User: How does this starting nanobody sit on its target, the S-adenosylmethionine decarboxylase proenzyme from Paenibacillus?

Target: MQYSTYGRHTVVDVWGVDASFLDNVDFLRLIMVNAAVKSSATVLSVIHKKFEPSGCSILVLLSESHLSIHTYPKEGFAAIDGYTCGKRVDPKIAVDYLVDILQPKKIYTKTLIRGSNEIVVLD

Starting binder: QLQLVESGGGLVQAGGSMRLSCAASRNFDDYFVGWHRQAPGKQRELVAKISSFVTAYADSVKGRFTISRDNTKNTVYLQMNSLKVEDTAVYYCAAIELVTLETYWGQGTQVTVSS

A model of the two together, with the target as the first chain:
């Protein structure tokens, strides 16, 4: 049974990313918006925080829910997630764009189906 | 359609320097532009790239190579210092449009480092 509350939630850990990419908030904001647009999502708002001594968090509010990234430049690591409601917008498209740009050496990803009887993990 | 023209390659002794140029047919503010190289029998590998925001280098060239850009000439440069025989390769300019991920390649220029 599919409910109107149906959504896909893709979570991704990326390792081995160039530290200068992960510490540049303007670059990250640009590619986060591009990722959302490439997935056919509608961007409503972008919020960011640049941390000391390094690292950034960016949240992109979508009509379809959100994308986010949290970076750790010294470790070459970022945590990325995209959650979209319904079936039209696939968060994996947005995440795949980000992975292509960031060129990590290693990725770990899971997609969750939400809004039904239980949270289902897809491989 | 973006077109890329490389120049500056040739023969150089180990320890020497050389500068490669990549002229773009139009403005490249919305691109990564950079250099890849392919040695005989090897896969093509990234050497360096630059955008309006960031630069990146392969570990094997850090500290020896410097990428830069001149927006008034739509040109990207690769300054190669302390050249080693293992830097011998065909060097290709490449541009990746940040929005679409479309990739454009130059024809390549040979760099040969003699001992």
């Amino acid at each position: 049974m599919q409910y109107s509350t149906y959504g896909r939630h893709t979570v991704v850990d990326v390792w081995g990313v160039d530290a200068s990419f992960l510490d540049n908030v303007d670059f990250l904001r640009l590619i986060m918006v591009n990722a959302a647009v490439k997935s056919s999502a509608t961007v409503l708002s972008v919020i960011h925080k640049k941390f000391e001594p390094s690292g950034c968090s960016i949240l992109v509010l979508l009509s379809e829910s959100h994308l986010s990234i949290h970076t750790y430049p010294k470790e070459g690591f970022a945590a990325i997630d995209g959650y979209t409601c319904g079936k039209r917008v696939d968060p994996k498209i947005a995440v795949d764009y980000l992975v292509d740009i960031l060129q990590p050496k290693k990725i770990y990803t899971k997609t969750l189906i939400r809004g039904s009887n239980e949270i289902v993990v897809l491989d | 359609q973006l077109q890329l023209v490389e120049s500056g390659g040739g023969l150089v002794q180990a320890g020497g320097s050389m500068r490669l140029s990549c002229a773009a047919s139009r403005n490249f503010d919305d691109y990564f532009v950079g250099w890849h190289r392919q040695a005989p029998g090897k896969q093509r590998e990234l050497v360096a790239k630059i955008s309006s925001f960031v630069t990146a280098y392969a570990d094997s060239v850090k500290g020896r190579f410097t990428i830069s850009r001149d927006n008034t000439k739509n040109t990207v440069y690769l300054q190669m210092n302390s050249l080693k025989v293992e830097d011998t390769a065909v060097y290709y300019c490449a541009a990746i449009e940040l929005v679409t991920l479309e990739t454009y390649w130059g024809q390549g220029t040979q760099v040969t480092v003699s001992s």

Model: It covers a mostly helical patch. Numbering each chain sequentially, binder F32 in CDR1 and K49, V54 and A56 in CDR2 gather around target F21, while binder F53 lies against target D26, F27 and L30. In CDR3, L101 rests on target Y97, D100 and I101. Backbone hydrogen bonds link binder F53, T55, L98 and T100 to target N24, S20, Y97 and K38, respectively.

All structures, gains and losses here are computed, not measured. Each mutant is built on the parent, the best design so far, and compared with it.

User: Is binding to the target lower or higher after V54I?

Model: Lower, by prediction, so the parent stays. Binder V54 fits against target F21, N24 and F27, whereas the mutant has no reliable placement. Isoleucine keeps the branched, hydrophobic character and adds just one carbon, which suggests there is little spare room.

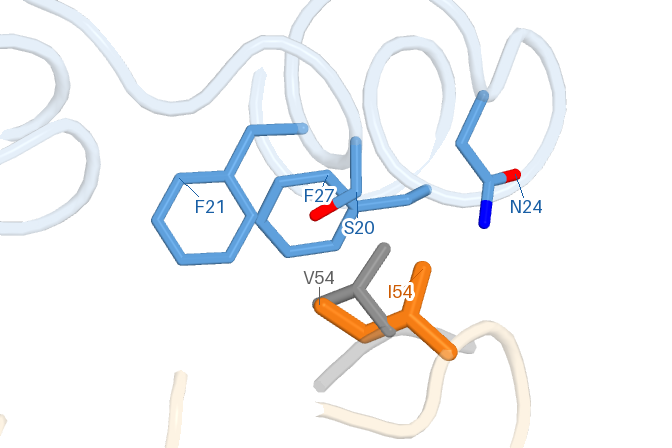
V54I, with the old side chain gray, the new one orange, and target S20, F21, N24 and F27 blue. The close-ups each come from a single predicted structure, whose polar contacts are dashed; a bond that most other predictions lack is treated as absent in the text.

User: Consider F32R+L101R. Does it raise, lower or preserve binding?

Model: It lowers predicted binding and is dropped. Binder F32 covers target F21 and F27, and binder L101 meets target Y97, D100 and I101. With arginines, no dependable pose emerges. Burying charge against these largely hydrophobic surfaces is probably costly, though either edit could be responsible.

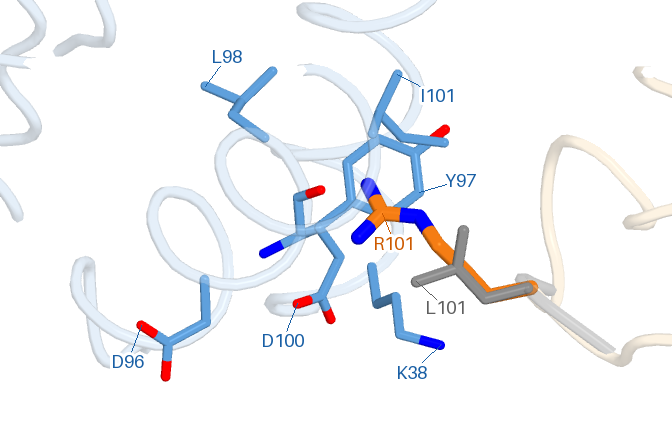
L101R overlaid on the parent's pose, near target Y97, D100 and I101.

User: Does F32V+K49M weaken or strengthen binding?

Model: It weakens modelled binding, so the parent stands. Binder F32 and K49 both touch target F21, but their replacements cannot be placed with confidence. Valine may be too short to replace the ring, and methionine removes a charge; their effects cannot be separated.

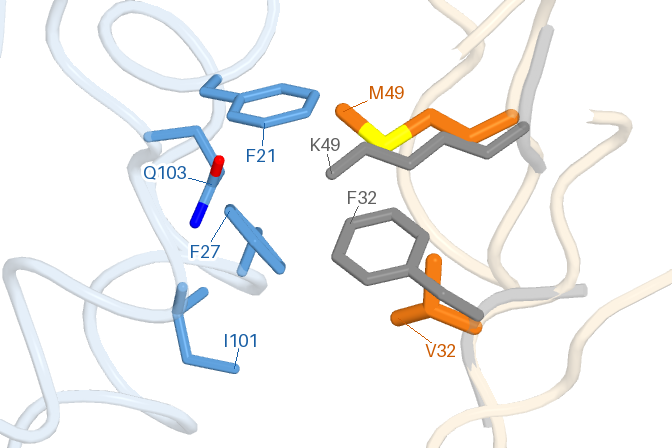
F32V+K49M overlaid on the parent's pose, near target F21, F27, I101 and Q103.

User: Is binding lower or higher after L101T?

Model: Predicted binding is lower, and leucine stays. The mutant's contacts are uncertain, but threonine is shorter and more polar, so it probably covers less of the surface that leucine occupies on target Y97 and I101.

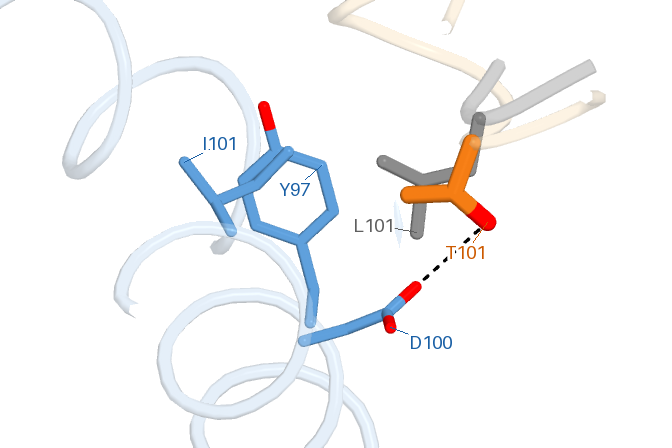
L101T beside target Y97, D100 and I101.

User: Consider F53W+T100W. Does it raise, lower or preserve binding?

Model: It lowers computed binding, and the pair is set aside. Binder F53 lies along target D26, F27 and L30, while binder T100 has a backbone hydrogen bond to target K38. The mutant finds no clear binding position. A bulky tryptophan may crowd one site, but this pair cannot show which.

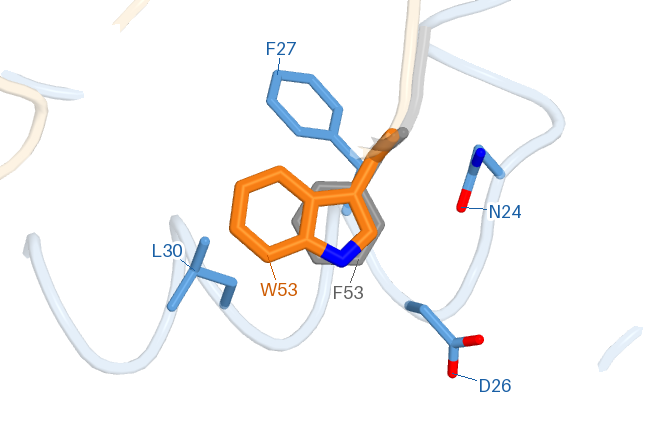
F53W beside target N24, D26, F27 and L30.

User: Does L101I weaken or strengthen binding?

Model: It is predicted to weaken it, so leucine remains. Leucine's fit against target Y97, D100 and I101 gives way to an uncertain pose. Isoleucine has the same size but branches nearer the backbone, suggesting that shape matters here as well as hydrophobicity.

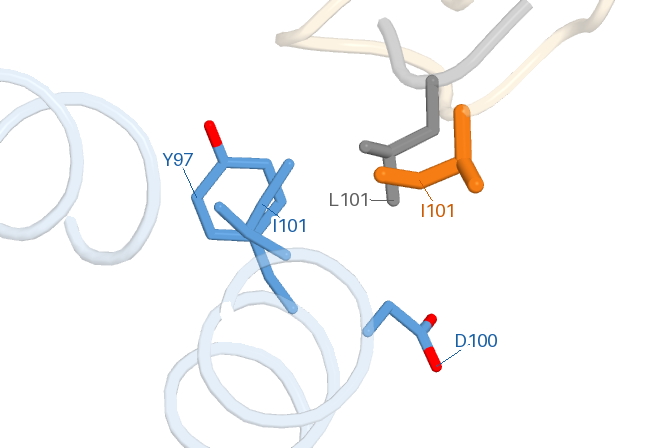
L101I beside target Y97, D100 and I101.

User: Is binding lower or higher after K49Y+V99Q?

Model: Lower in the prediction, and neither edit is kept. Binder K49 leans on target F21, while V99 in CDR3 only grazes target N34, K38 and Y97. The new contacts are unresolved. A rigid ring may fit poorly near target F21, or glutamine may bury a polar group without a partner.

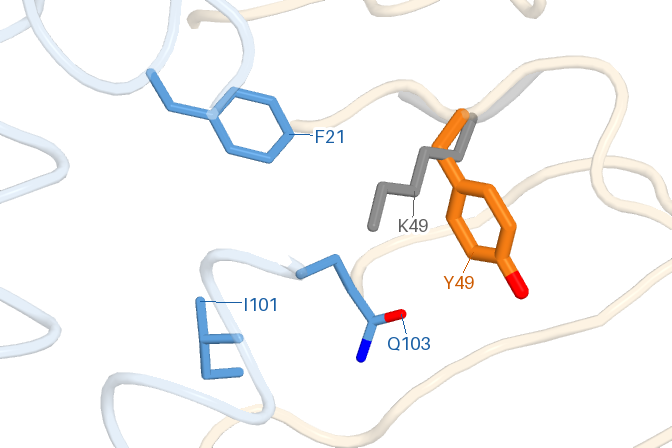
K49Y overlaid on the parent's pose, near target F21, I101 and Q103.

User: Consider F53Y+I96K. Does it raise, lower or preserve binding?

Model: It raises predicted binding, and this mutant becomes the parent. Binder Y53 keeps phenylalanine's packing against target D26, F27 and L30 and the backbone hydrogen bond to target N24. In CDR3, I96 has no lasting target contact, whereas K96 forms a salt bridge with target D100. That charge pairing is a plausible source of the gain, though the tyrosine may also contribute.

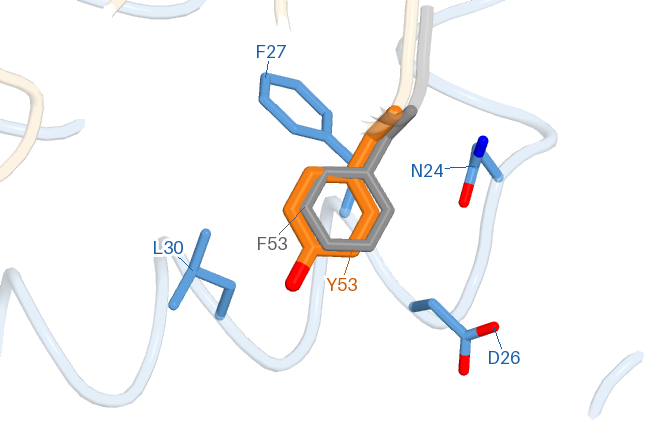
F53Y beside target N24, D26, F27 and L30.

User: Does V54P+A56S weaken or strengthen binding?

Model: It greatly weakens modelled binding and is discarded. Binder V54 and A56 both press against target F21, and the mutant has no trustworthy pose. Proline may distort CDR2, whose neighboring residues hydrogen-bond to the target, while serine brings polarity to a hydrophobic contact.

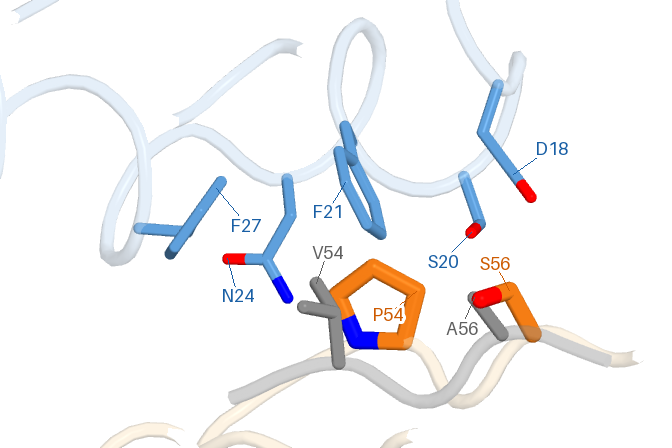
V54P+A56S overlaid on the parent's pose, near target S20, F21, N24 and F27.

User: Is binding lower or higher after F28T?

Model: Higher, by prediction, so F28T joins F53Y+I96K in the parent. Neither phenylalanine nor threonine at this CDR1 position touches the target consistently, so the contacts do not explain the gain. An indirect effect on the loop's shape is possible.

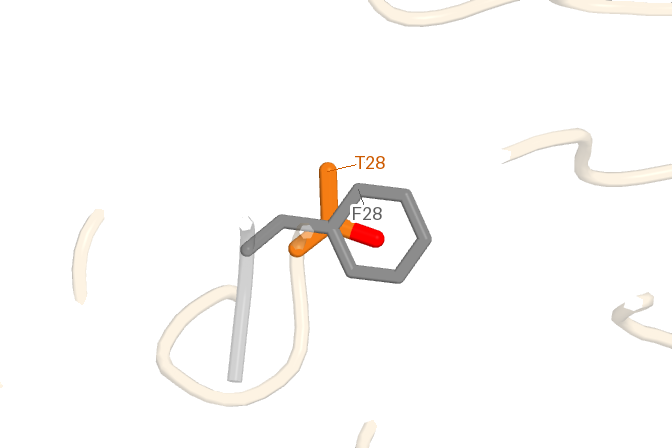
F28T, with no target residue close enough to be drawn.

User: Consider Y53N+L101Q. Does it raise, lower or preserve binding?

Model: It lowers predicted binding sharply, leaving the parent unchanged. Binder Y53 covers target F27 and L30, and binder L101 covers target Y97 and I101. With polar amides at both positions, the binder's placement is doubtful, probably because two hydrophobic contacts suffer at once.

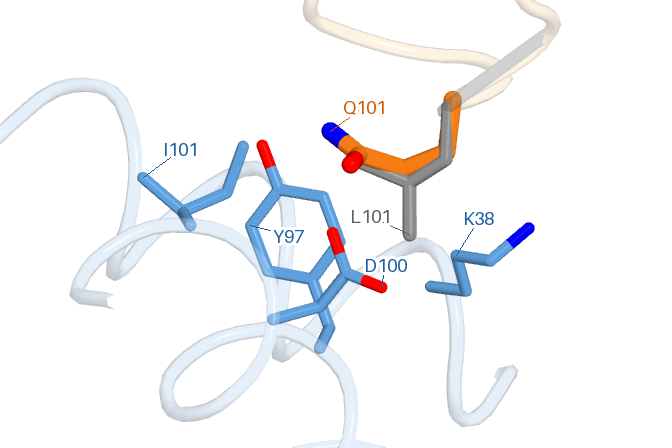
L101Q overlaid on the parent's pose, near target K38, Y97, D100 and I101.

User: Does F32Y+L101F weaken or strengthen binding?

Model: Computed binding is far weaker, so neither edit carries forward. The parent fits binder F32 against target F21 and F27, and binder L101 against target Y97 and I101; the mutant has no convincing fit. The added hydroxyl, the ring replacing leucine, or both may be too much for snug sites.

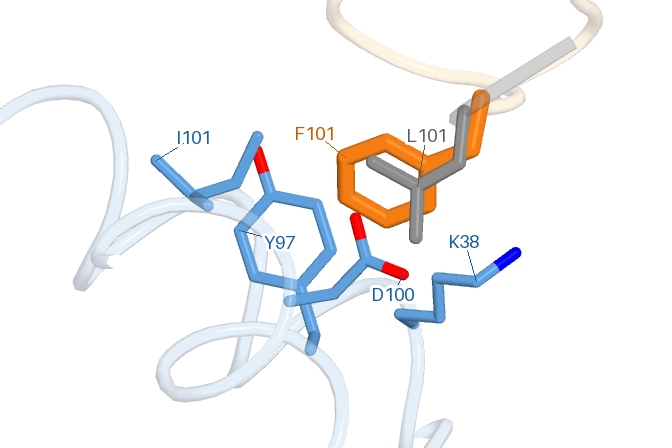
L101F overlaid on the parent's pose, near target K38, Y97, D100 and I101.

User: Is binding lower or higher after V99F+T100W?

Model: Predicted binding is higher, making this the new parent. Where binder V99 only skims the surface, F99 settles against target N34, V37 and K38, with a backbone hydrogen bond to that lysine. Binder W100 just brushes target K38, as T100 does in the outgoing parent, and binder K49 loosens its contact with target F21.

The phenylalanine ring plausibly fills space that valine cannot reach, although neither edit is tested alone. Since T100W also appears in the weaker F53W+T100W mutant, its own effect remains unclear.

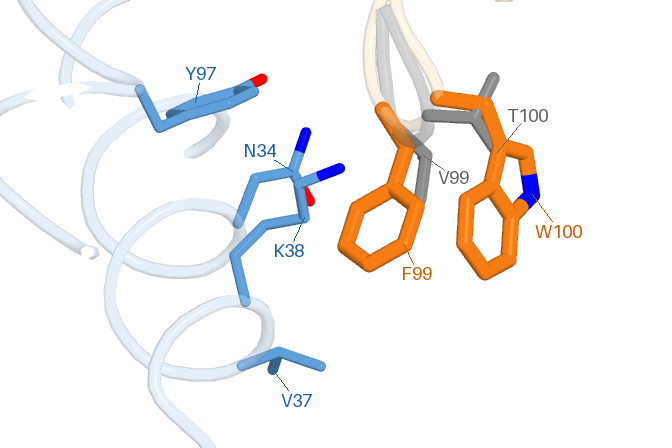
V99F+T100W beside target N34, V37, K38 and Y97.

User: Consider K49F. Does it raise, lower or preserve binding?

Model: It lowers modelled binding by a wide margin, so lysine stays. Binder F49 does pack against target F21, which K49 now hardly reaches, but binder F32 loses its own contact with that residue. The two binder rings may compete for one surface, so a new contact can cost more than it brings.

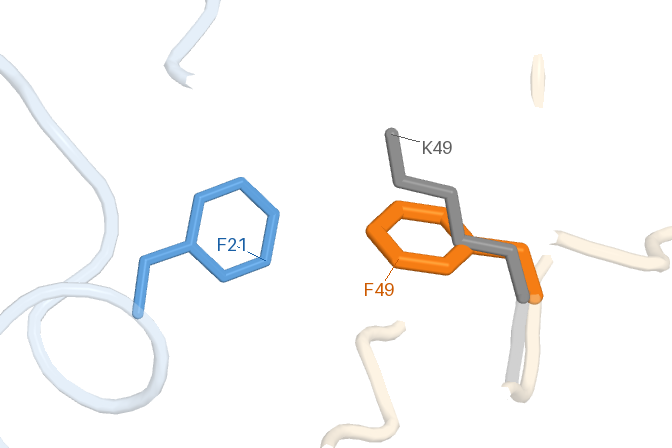
K49F beside target F21.

User: Does Y53D+L101F weaken or strengthen binding?

Model: It is expected to weaken it severely, and the parent holds. The mutant's pose is unresolved. Aspartate removes the binder ring lying on target F27 and L30 and could repel target D26. Phenylalanine may also fit target Y97 and I101 less well than leucine does.

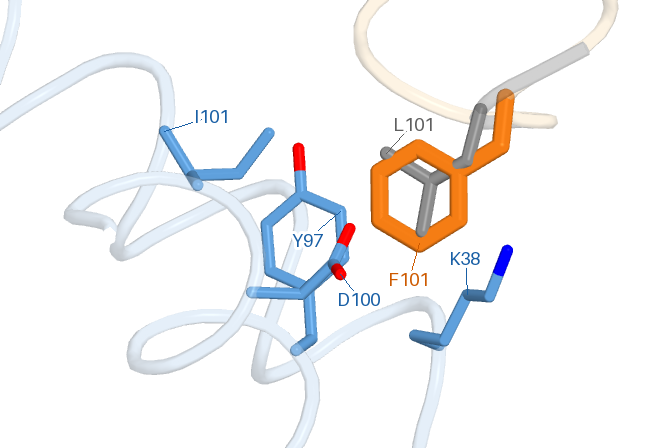
L101F beside target K38, Y97, D100 and I101.

User: Is binding lower or higher after K49G+F99Y?

Model: Much lower in the prediction, so both edits are dropped. Binder K49 touches target F21 only lightly, while binder F99 sits against target N34, V37 and K38; the mutant's contacts cannot be assigned. Glycine may loosen the base of CDR2, or tyrosine's hydroxyl may lack room.

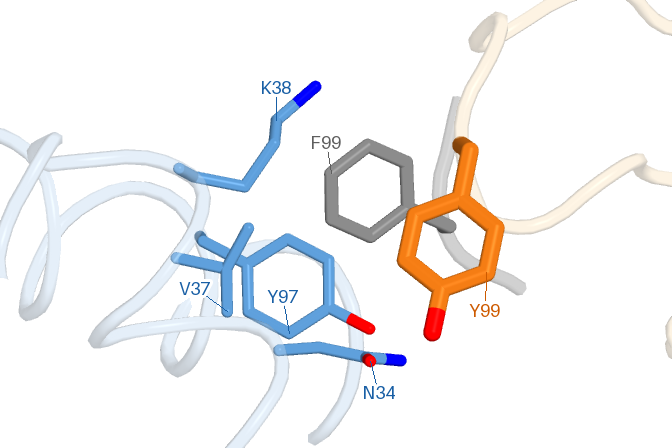
F99Y overlaid on the parent's pose, near target N34, V37, K38 and Y97.

User: Consider F32R+K49E. Does it raise, lower or preserve binding?

Model: It lowers predicted binding steeply and is not kept. No reliable complex emerges. Arginine replaces the binder ring that meets target F21 and F27, while glutamate reverses a charge beside it. Lost aromatic packing is a likely factor, but the charge reversal may matter too.

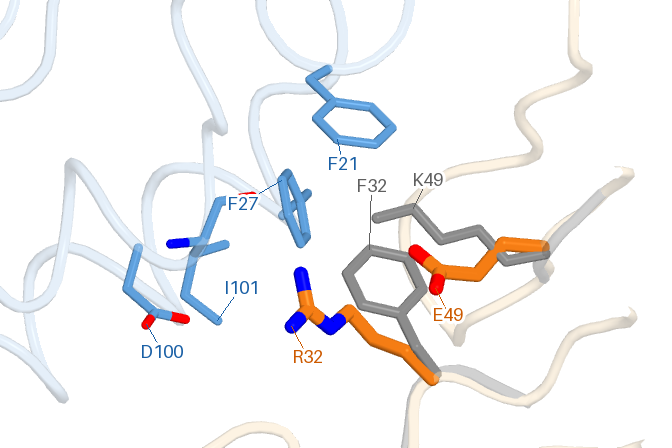
F32R+K49E overlaid on the parent's pose, near target F21, F27, D100 and I101.

User: Which design ranks best overall?

Model: The one carrying F28T+F53Y+I96K+V99F+T100W. Its predicted binding is far better than the starting design's, and its interface is modelled with moderate confidence.

Final binder: QLQLVESGGGLVQAGGSMRLSCAASRNTDDYFVGWHRQAPGKQRELVAKISSYVTAYADSVKGRFTISRDNTKNTVYLQMNSLKVEDTAVYYCAAKELFWLETYWGQGTQVTVSS

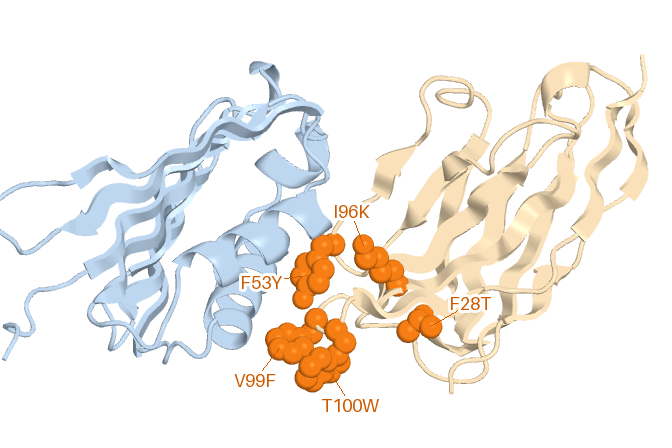
The whole final complex, with the target pale blue, the binder pale orange, and side chains that differ from the start as orange spheres.

User: What does this target want from a binder?

Model: The predictions favor closely fitted hydrophobic side chains. Around target F21 and F27, that means an aromatic F32 with compact V54 and A56 on the binder. They also favor a ring at binder 53, tyrosine in the best design, along target D26, F27 and L30; phenylalanine at binder 99 against target N34, V37 and K38; and leucine at binder 101 against target Y97, D100 and I101.

Polar contacts complete the fit. The positive binder K96 pairs with target D100, and backbone hydrogen bonds join binder Y53, T55, L98 and F99 to target N24, S20, Y97 and K38. Binder T28 is favored without a steady contact, while the evidence for Y53, K96, F99 and W100 comes only from paired edits.

The clearest things to avoid in the binder are isoleucine at 54, isoleucine or threonine at 101, and phenylalanine at 49, each predicted to weaken binding on its own. Paired edits also argue against proline at 54 and against charged or strongly polar replacements at 32, 53 and 101. Added bulk appears most useful where a side chain falls short of the target, provided it does not displace a neighbor that already fits.